Client: What is the target, and where does the nanobody sit on it?

Consultant: It is a bacterial HTH MerR-type domain-containing protein. The starting nanobody sits mainly against the helix-turn-helix region near its N-terminus. Every structure and outcome here is computed, and none is measured.

Client: Here is the target sequence: MRIGELAQTCSVSRDTLRFYEERGLIRSSRSANGYRNYPVETVQLVLLIKTAQKLGFSLGEISQNVAELWQAADPEALVTRFIQDKLALVETRIDALVELRQALRQRLQDRCPLTLKGVPA

And here is the starting binder: DVQLVESGGGLVQPGGSLRLSCAYSGSISGIEAMDWYRQAPGKERELVAGIDGAAISPADSTNYADSVKGRFTISRDSAKNTVYLQMNSLKPEDTAVYYCNAYVLRDFNLHSYWGQGTQVTVSS

A model of the two together, with the target as the first chain:
Amino acid sequence: MRIGELAQTCSVSRDTLRFYEERGLIRSSRSANGYRNYPVETVQLVLLIKTAQKLGFSLGEISQNVAELWQAADPEALVTRFIQDKLALVETRIDALVELRQALRQRLQDRCPLTLKGVPA
Amino acid sequence: DVQLVESGGGLVQPGGSLRLSCAYSGSISGIEAMDWYRQAPGKERELVAGIDGAAISPADSTNYADSVKGRFTISRDSAKNTVYLQMNSLKPEDTAVYYCNAYVLRDFNLHSYWGQGTQVTVSS
């Protein structure tokens, strides 16, 4: 499929697809007329990359794993592992932020003068 | 909109070095990646080097075309809003117009912005 069809099908810009190709996240071939032509399987990969970005994966994280994905015998199992690893990292950051929130609240309580009227905590 | 201005091109002998600079300005908060491309006469524009991650990322991810690995280094100085391309061991085949490119993420889509280019000529 051409870049315009792929962009429409995946609801992404052509610049997004060009970036993905330049980073090796997707691949195209050239037709006899010089147009980029993408295998129809590329739709699923673009949607996966788009979903990963929406979930907070950096393009660097995605790029590091894509070479494995292209060579994987079971890409779905590999993607599941990527999500599990990201979830574990996110859970660690949540725990750290909970601790930070408690520390900040304690700091305010220890140092807080009498509260100004109308200022929420 | 992002504005990009390249500088540092010129004439250099084979084996010499140049450092290209790309100053970026405007709506820069969404920059996800910055690249150097080059275009030799009669050839298509090709990726030379890229640096991924926001300008404030603690760890940058870099990538290089095979033809420049070990000779070229991309880096950034976020305090100066500038990306550099250090080019060492230059060869005649490195002769091209070098372009800076930025990818800006807006609403989960990337938008590409280009500089005007700077000429690099490697000649005896």

What holds them together?

Consultant: Numbering runs sequentially along each chain, without an antibody scheme. Binder A33 in CDR1 and Y103 in CDR3 rest against target F19, while binder D35 and D52 form salt bridges with target R23. Binder N109, L110 and S112 hydrogen-bond along target S13, D15 and T16, and binder F108 leans on target K54. From the framework, Y37 meets target E22 and E44 pairs with target R30. Each design makes substitutions in the parent, the best binder so far.

Client: Is binding preserved with A33→D, G50→L, F108→I and S112→Y?

Consultant: No, predicted binding is reduced, and no reliable pose emerges. A33→D puts a charge where alanine touches the ring of target F19, and G50→L adds bulk near target R23. Either could hurt, but neither is tested alone.

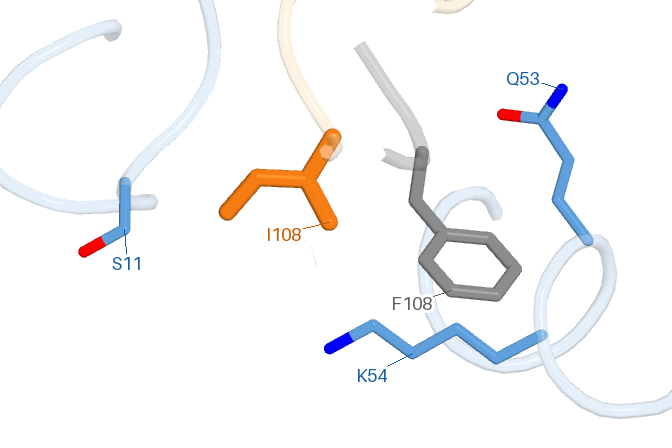
F108→I is overlaid on the parent's pose, with the old side chain gray, the new one orange, and target S11, Q53 and K54 blue. Dashes in these pictures mark polar contacts in a single prediction; the discussion ignores those that don't recur across predictions.

Client: I'm tempted to drop the design with G50→N, D52→R, N109→S and S112→I. Would I miss a better binder?

Consultant: No, drop it; predicted binding declines. The model cannot place it with confidence. D52→R turns a salt-bridge partner of target R23 into a like charge, so repulsion is one plausible contributor.

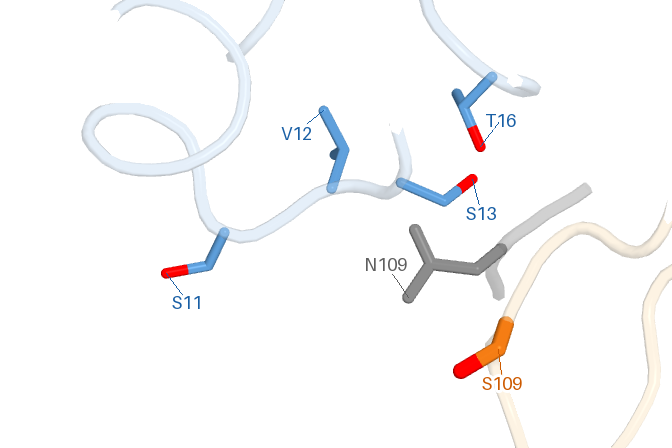
N109→S is overlaid on the parent's pose near target V12, S13 and T16.

Client: In the model, does D52→I tighten or loosen the complex?

Consultant: It tightens the modelled complex, and this design becomes the parent. This CDR2 position gives up its salt bridge but still lies against target R23, and now also reaches target F19, L59 and G60. A branched hydrocarbon apparently suits that largely nonpolar patch better than a carboxylate, which is costly to bury. Elsewhere, binder E32 gains a hydrogen bond to the backbone of target L59, while binder S112 lets go of target D15.

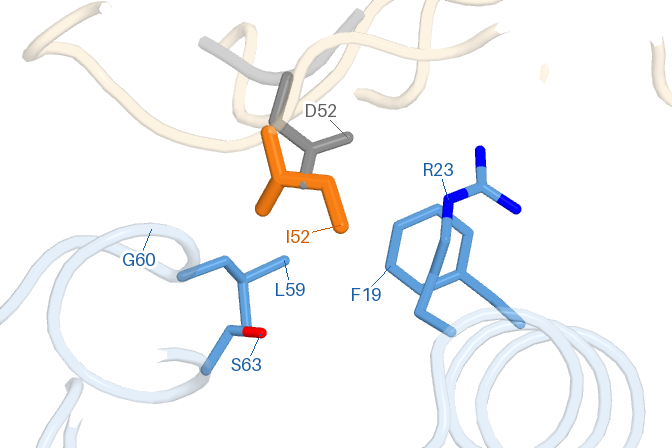
D52→I is shown among target F19, R23, L59 and G60.

Client: Do I52→F, F108→Q, N109→S and L110→T cost us anything?

Consultant: Yes, a great deal of predicted binding is lost, along with any dependable pose. In the parent, I52 and L110 both touch target F19 and L59. Enlarging one while making the other smaller and polar may spoil that shared packing.

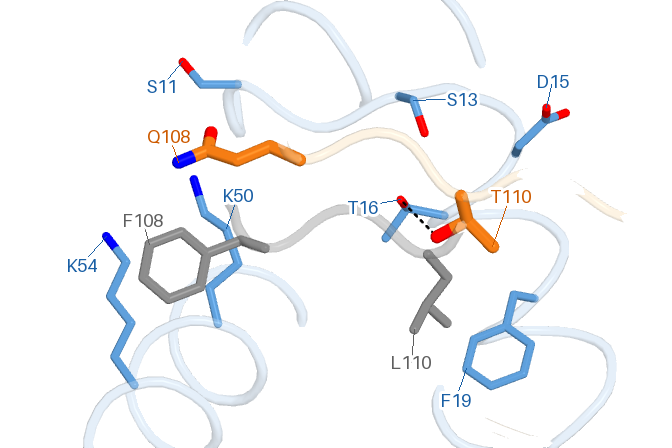
L110→T and F108→Q appear with target T16, F19, K50 and K54.

Client: Is it true that F108→Y would leave binding unaffected?

Consultant: No, binding is predicted to drop. Tyrosine adds a hydroxyl to this CDR3 ring, yet both versions lie against target K50, Q53 and K54. The contacts don't explain the loss.

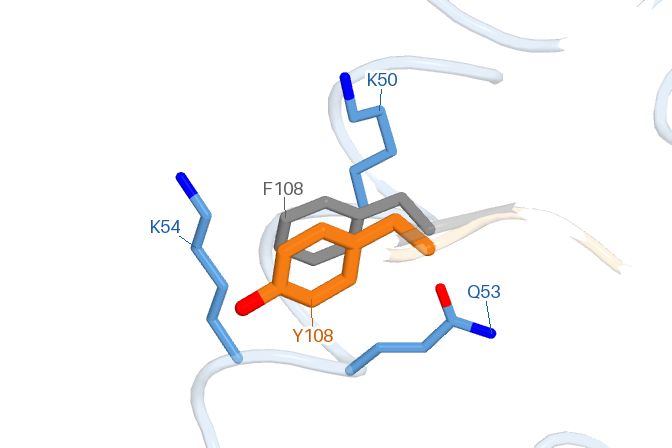
F108→Y is shown beside target K50, Q53 and K54.

Client: Is binding preserved in the P58→S variant?

Consultant: Yes, it is essentially preserved in the prediction, and the parent stays. Neither proline nor serine at this CDR2 position keeps a lasting contact with the target, which may be why the swap matters little.

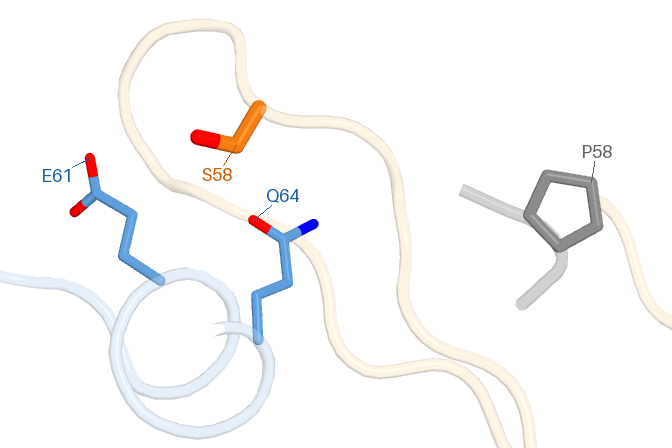
P58→S appears near target E61 and Q64, with the parent overlaid on the new pose.

Client: Would dropping the design with P58→S, L105→E, N109→S and S112→A mean missing a better binder?

Consultant: Yes, keep it; it is predicted to bind better, and all four substitutions carry forward. Binder A112 nestles against target D15 and hydrogen-bonds to it through its own backbone. The shorter binder S109 keeps the bond to the backbone of target S13, and binder L110 regains a backbone bond to that serine. L105→E gives up contact with target Q53. Better seating of the CDR3 backbone may explain the gain, though no single substitution can claim it.

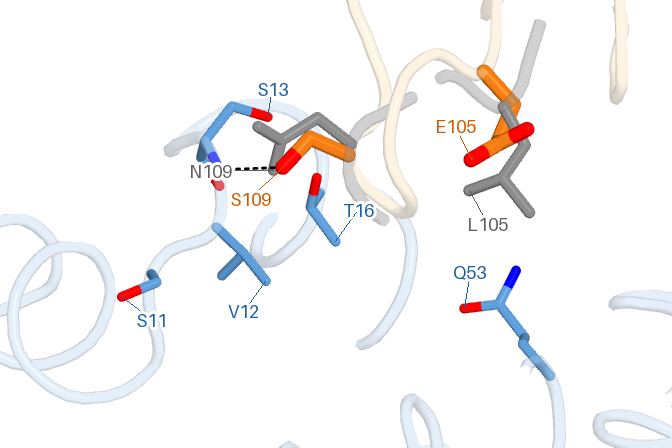
N109→S and L105→E appear with target V12, S13, T16 and Q53.

Client: Do I52→F, A59→T and L110→Y tighten or loosen the complex?

Consultant: They loosen the modelled complex greatly. Binder Y110 keeps leucine's contacts and adds a hydrogen bond to target Q53, and binder residue 59 stays out of the interface. Binder F52, however, loses target F19, L59 and G60 and only grazes target R23. The ring probably fits poorly there, although the bulkier Y110 could share the blame, as binder S109 next door loses its bond to target S13.

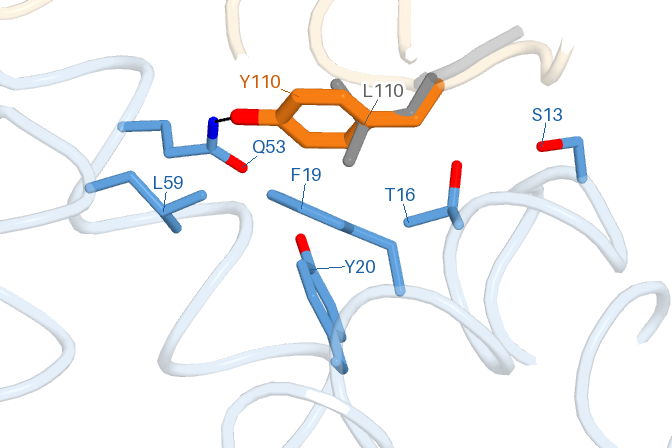
L110→Y is shown with target T16, F19, Q53 and L59.

Client: Is there any cost to A54→G, S57→T, F108→Y and H111→R?

Consultant: No, this design gains predicted binding and becomes the parent. Unlike serine, binder T57 hydrogen-bonds to target K86 and rests on target L89 and V90; threonine offers both a hydroxyl and a methyl to that mixed helical surface. Nearby, binder A55 meets target S58, and binder S58 meets target E61. Binder Y108 picks up target K50, while binder G54 and R111 only skim the surface. Some contacts go, including the salt bridge to target R30. Since F108→Y alone hurts in an earlier parent, the wider CDR2 footprint is the likelier explanation.

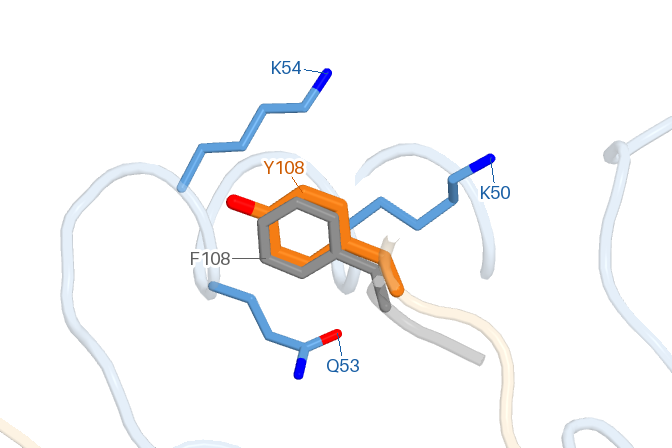
F108→Y is drawn against target K50, Q53 and K54.

Client: Would G50→V, Y103→L and A112→S leave binding unaffected?

Consultant: No, predicted binding falls sharply, with no trustworthy pose. Y103→L removes the aromatic ring that meets target F19, and valine may crowd the space glycine leaves near target R23. Their effects can't be separated from that of A112→S.

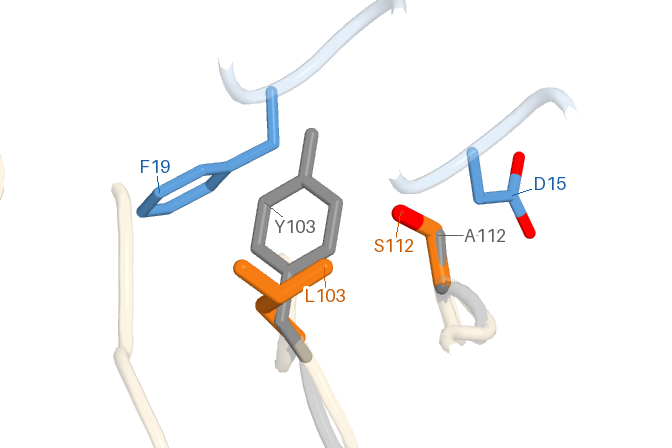
Y103→L and A112→S are overlaid on the parent's pose beside target D15 and F19.

Client: Does binding survive D35→S, G50→I, Y108→H and L110→I?

Consultant: No, it is predicted to be far weaker, and the placement is uncertain. Serine cannot replace the charge that binder D35 offers target R23, and binder position 50 again gains bulk. Both are plausible causes.

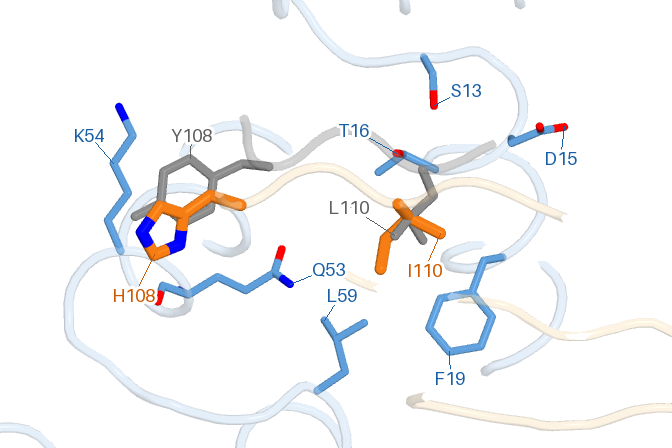
L110→I and Y108→H appear with target T16, F19, Q53 and K54.

Client: Suppose I drop the design with D35→L, I56→T, Y103→N and L110→W. Am I missing a better binder?

Consultant: No, expected binding declines steeply, and no convincing pose remains. The design removes the acid paired with target R23 and alters two side chains that cover target F19, probably disturbing the core of the interface from several sides.

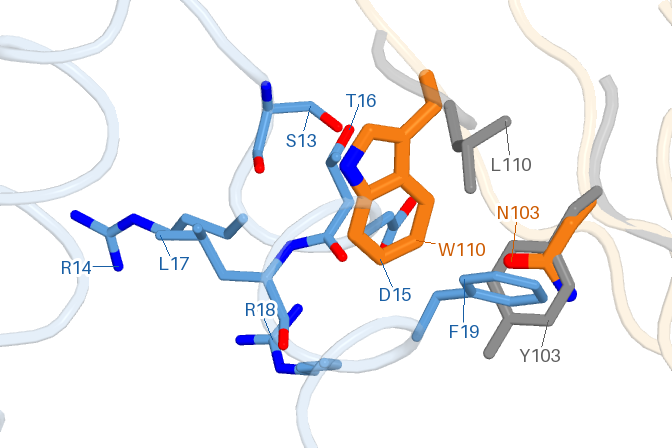
L110→W and Y103→N are overlaid on the parent's pose near target D15, T16 and F19.

Client: Does L110→R tighten or loosen the complex?

Consultant: It loosens the modelled complex severely, leaving no reliable pose. Binder L110 lays its side chain on target T16 and F19 while its backbone bonds to target S13 and T16. A long, charged arginine presumably cannot settle into that space. Here the loss traces to one substitution.

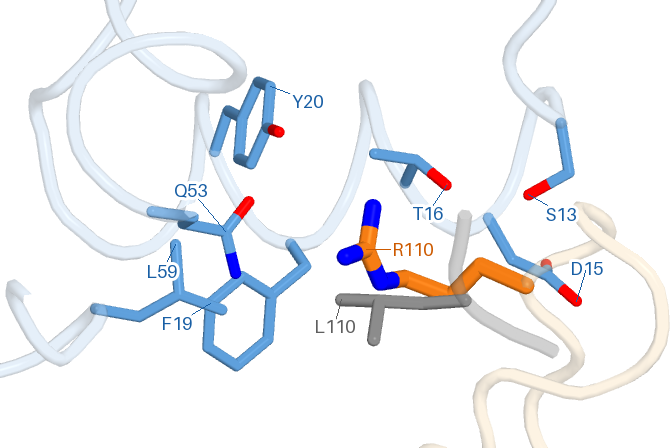
L110→R is overlaid on the parent's pose among target S13, T16, F19 and L59.

Client: Do we lose anything with D35→Q, I52→N, T57→I and Y103→I?

Consultant: Yes, the predicted loss is large, and the new contacts can't be trusted. Gone are the charge facing target R23, the hydroxyl offered to target K86, and both a hydrocarbon and an aromatic partner of target F19. Any of these could matter.

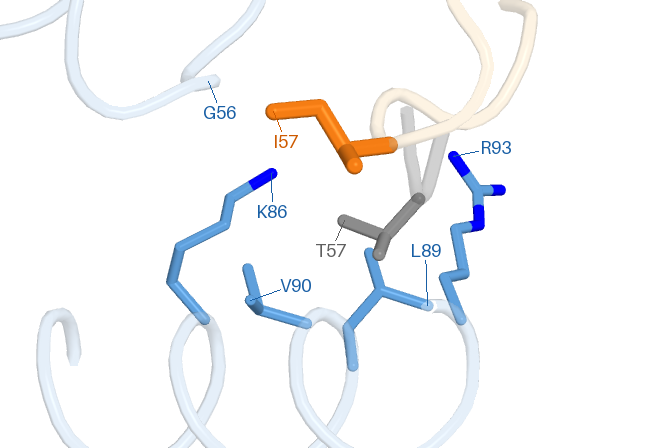
T57→I is shown with target K86, L89, V90 and R93.

Client: Is it true that I52→S would make no difference?

Consultant: No, computed binding drops. Serine only brushes target G60 and leaves target F19, R23 and L59 behind. Binder T57 also loses target K86, L89 and V90, which suggests that binder I52 both fills its own patch and positions the rest of CDR2.

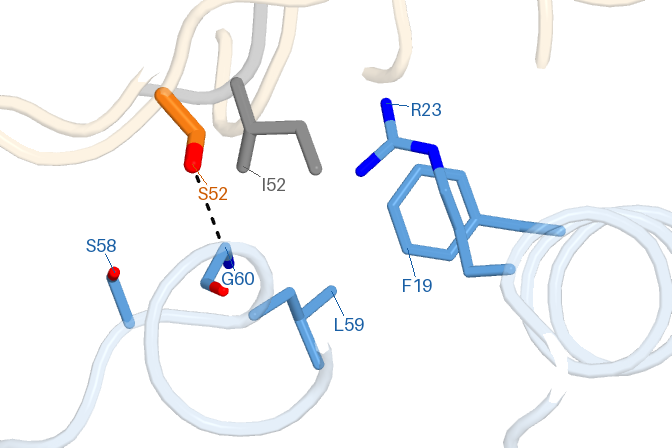
I52→S is shown among target F19, R23, L59 and G60.

Client: Is binding preserved with I56→M, T57→V, Y108→R and L110→F?

Consultant: No, it is greatly reduced in the prediction, without a credible pose. Valine lacks threonine's hydroxyl for target K86, arginine brings positive charge toward target K50 and K54, and phenylalanine may crowd target F19. Which matters most is unresolved.

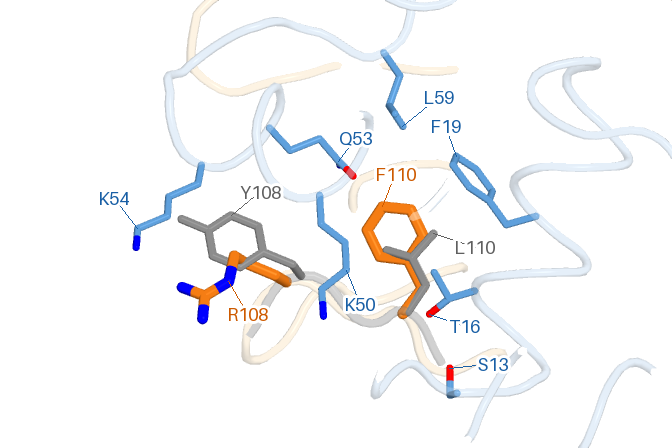
L110→F and Y108→R appear with target T16, F19, K50 and K54.

Client: Would I overlook a better binder by skipping G50→F, G54→I, Y108→H and L110→V?

Consultant: No, predicted binding is much worse, and the model finds no firm placement. Two CDR2 glycines become bulky, which may distort the loop, while valine shortens the side chain reaching target T16 and F19.

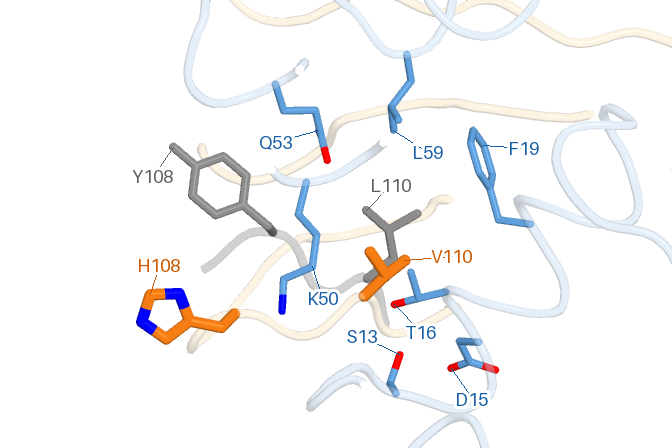
L110→V and Y108→H are overlaid on the parent's pose near target T16, F19, K50 and Q53.

Client: Do E32→K, A55→N and S58→A tighten or loosen the complex?

Consultant: They tighten the modelled complex, and all three are kept. The amide of binder N55 hydrogen-bonds to the backbone of target G56, which alanine's methyl cannot do. Binder A58 still touches target E61 but loses serine's hydrogen bond, and binder K32 largely withdraws from target L59. Meanwhile, binder T57 adds a backbone bond to target K86, and binder E105 bonds to target Q53. The new bonds seem to outweigh the losses, though the credit belongs to the set.

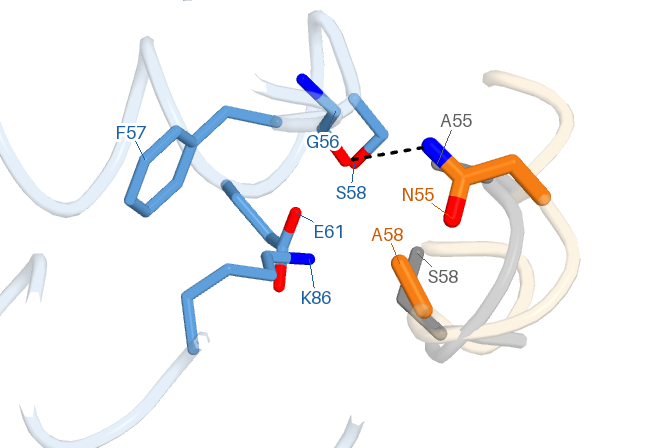
A55→N and S58→A appear with target G56, S58, E61 and K86.

Client: Which design comes out best overall?

Consultant: That one, which is predicted to bind far better than the start. It carries E32→K, D52→I, A54→G, A55→N, S57→T, P58→A, L105→E, F108→Y, N109→S, H111→R and S112→A.

Its sequence is: DVQLVESGGGLVQPGGSLRLSCAYSGSISGIKAMDWYRQAPGKERELVAGIIGGNITAADSTNYADSVKGRFTISRDSAKNTVYLQMNSLKPEDTAVYYCNAYVERDYSLRAYWGQGTQVTVSS

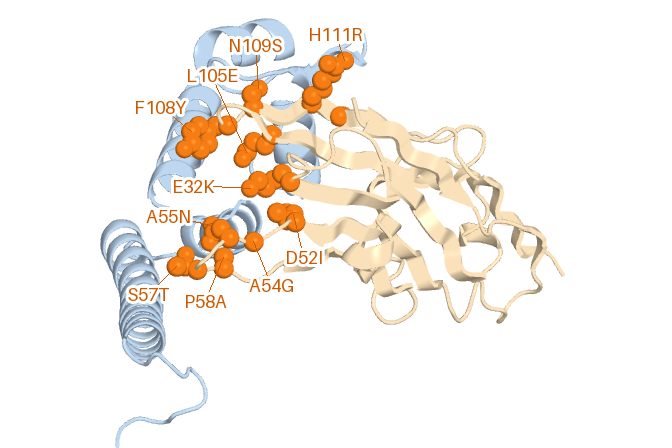
The final complex shows the target in pale blue and the binder in pale orange, with side chains that differ from the start as orange spheres.

Client: So what does this target want from a binder?

Consultant: The predictions favor medium-sized aliphatic side chains around target F19, namely binder I52 and L110, both supported by single substitutions. They also favor keeping binder Y103 against that ring, the acidic binder D35 opposite target R23, and glycine at binder position 50, though that evidence comes from combined changes.

Around this core, the favored designs have small residues at binder 109 and 112, with the CDR3 backbone bonding to target S13, D15 and T16. An aromatic ring at binder 108 lies along target K50, Q53 and K54, with no clear case for tyrosine over phenylalanine. In CDR2, binder T57 suits the mixed surface at target K86, L89 and V90, and binder N55 supplies an amide for the backbone of target G56.

The predictions argue against aspartate or serine at binder 52 and arginine at binder 110. Less directly, they discourage aromatic rings at either position, and even close relatives of leucine at 110. Around target F19, shape appears to matter as much as hydrophobicity.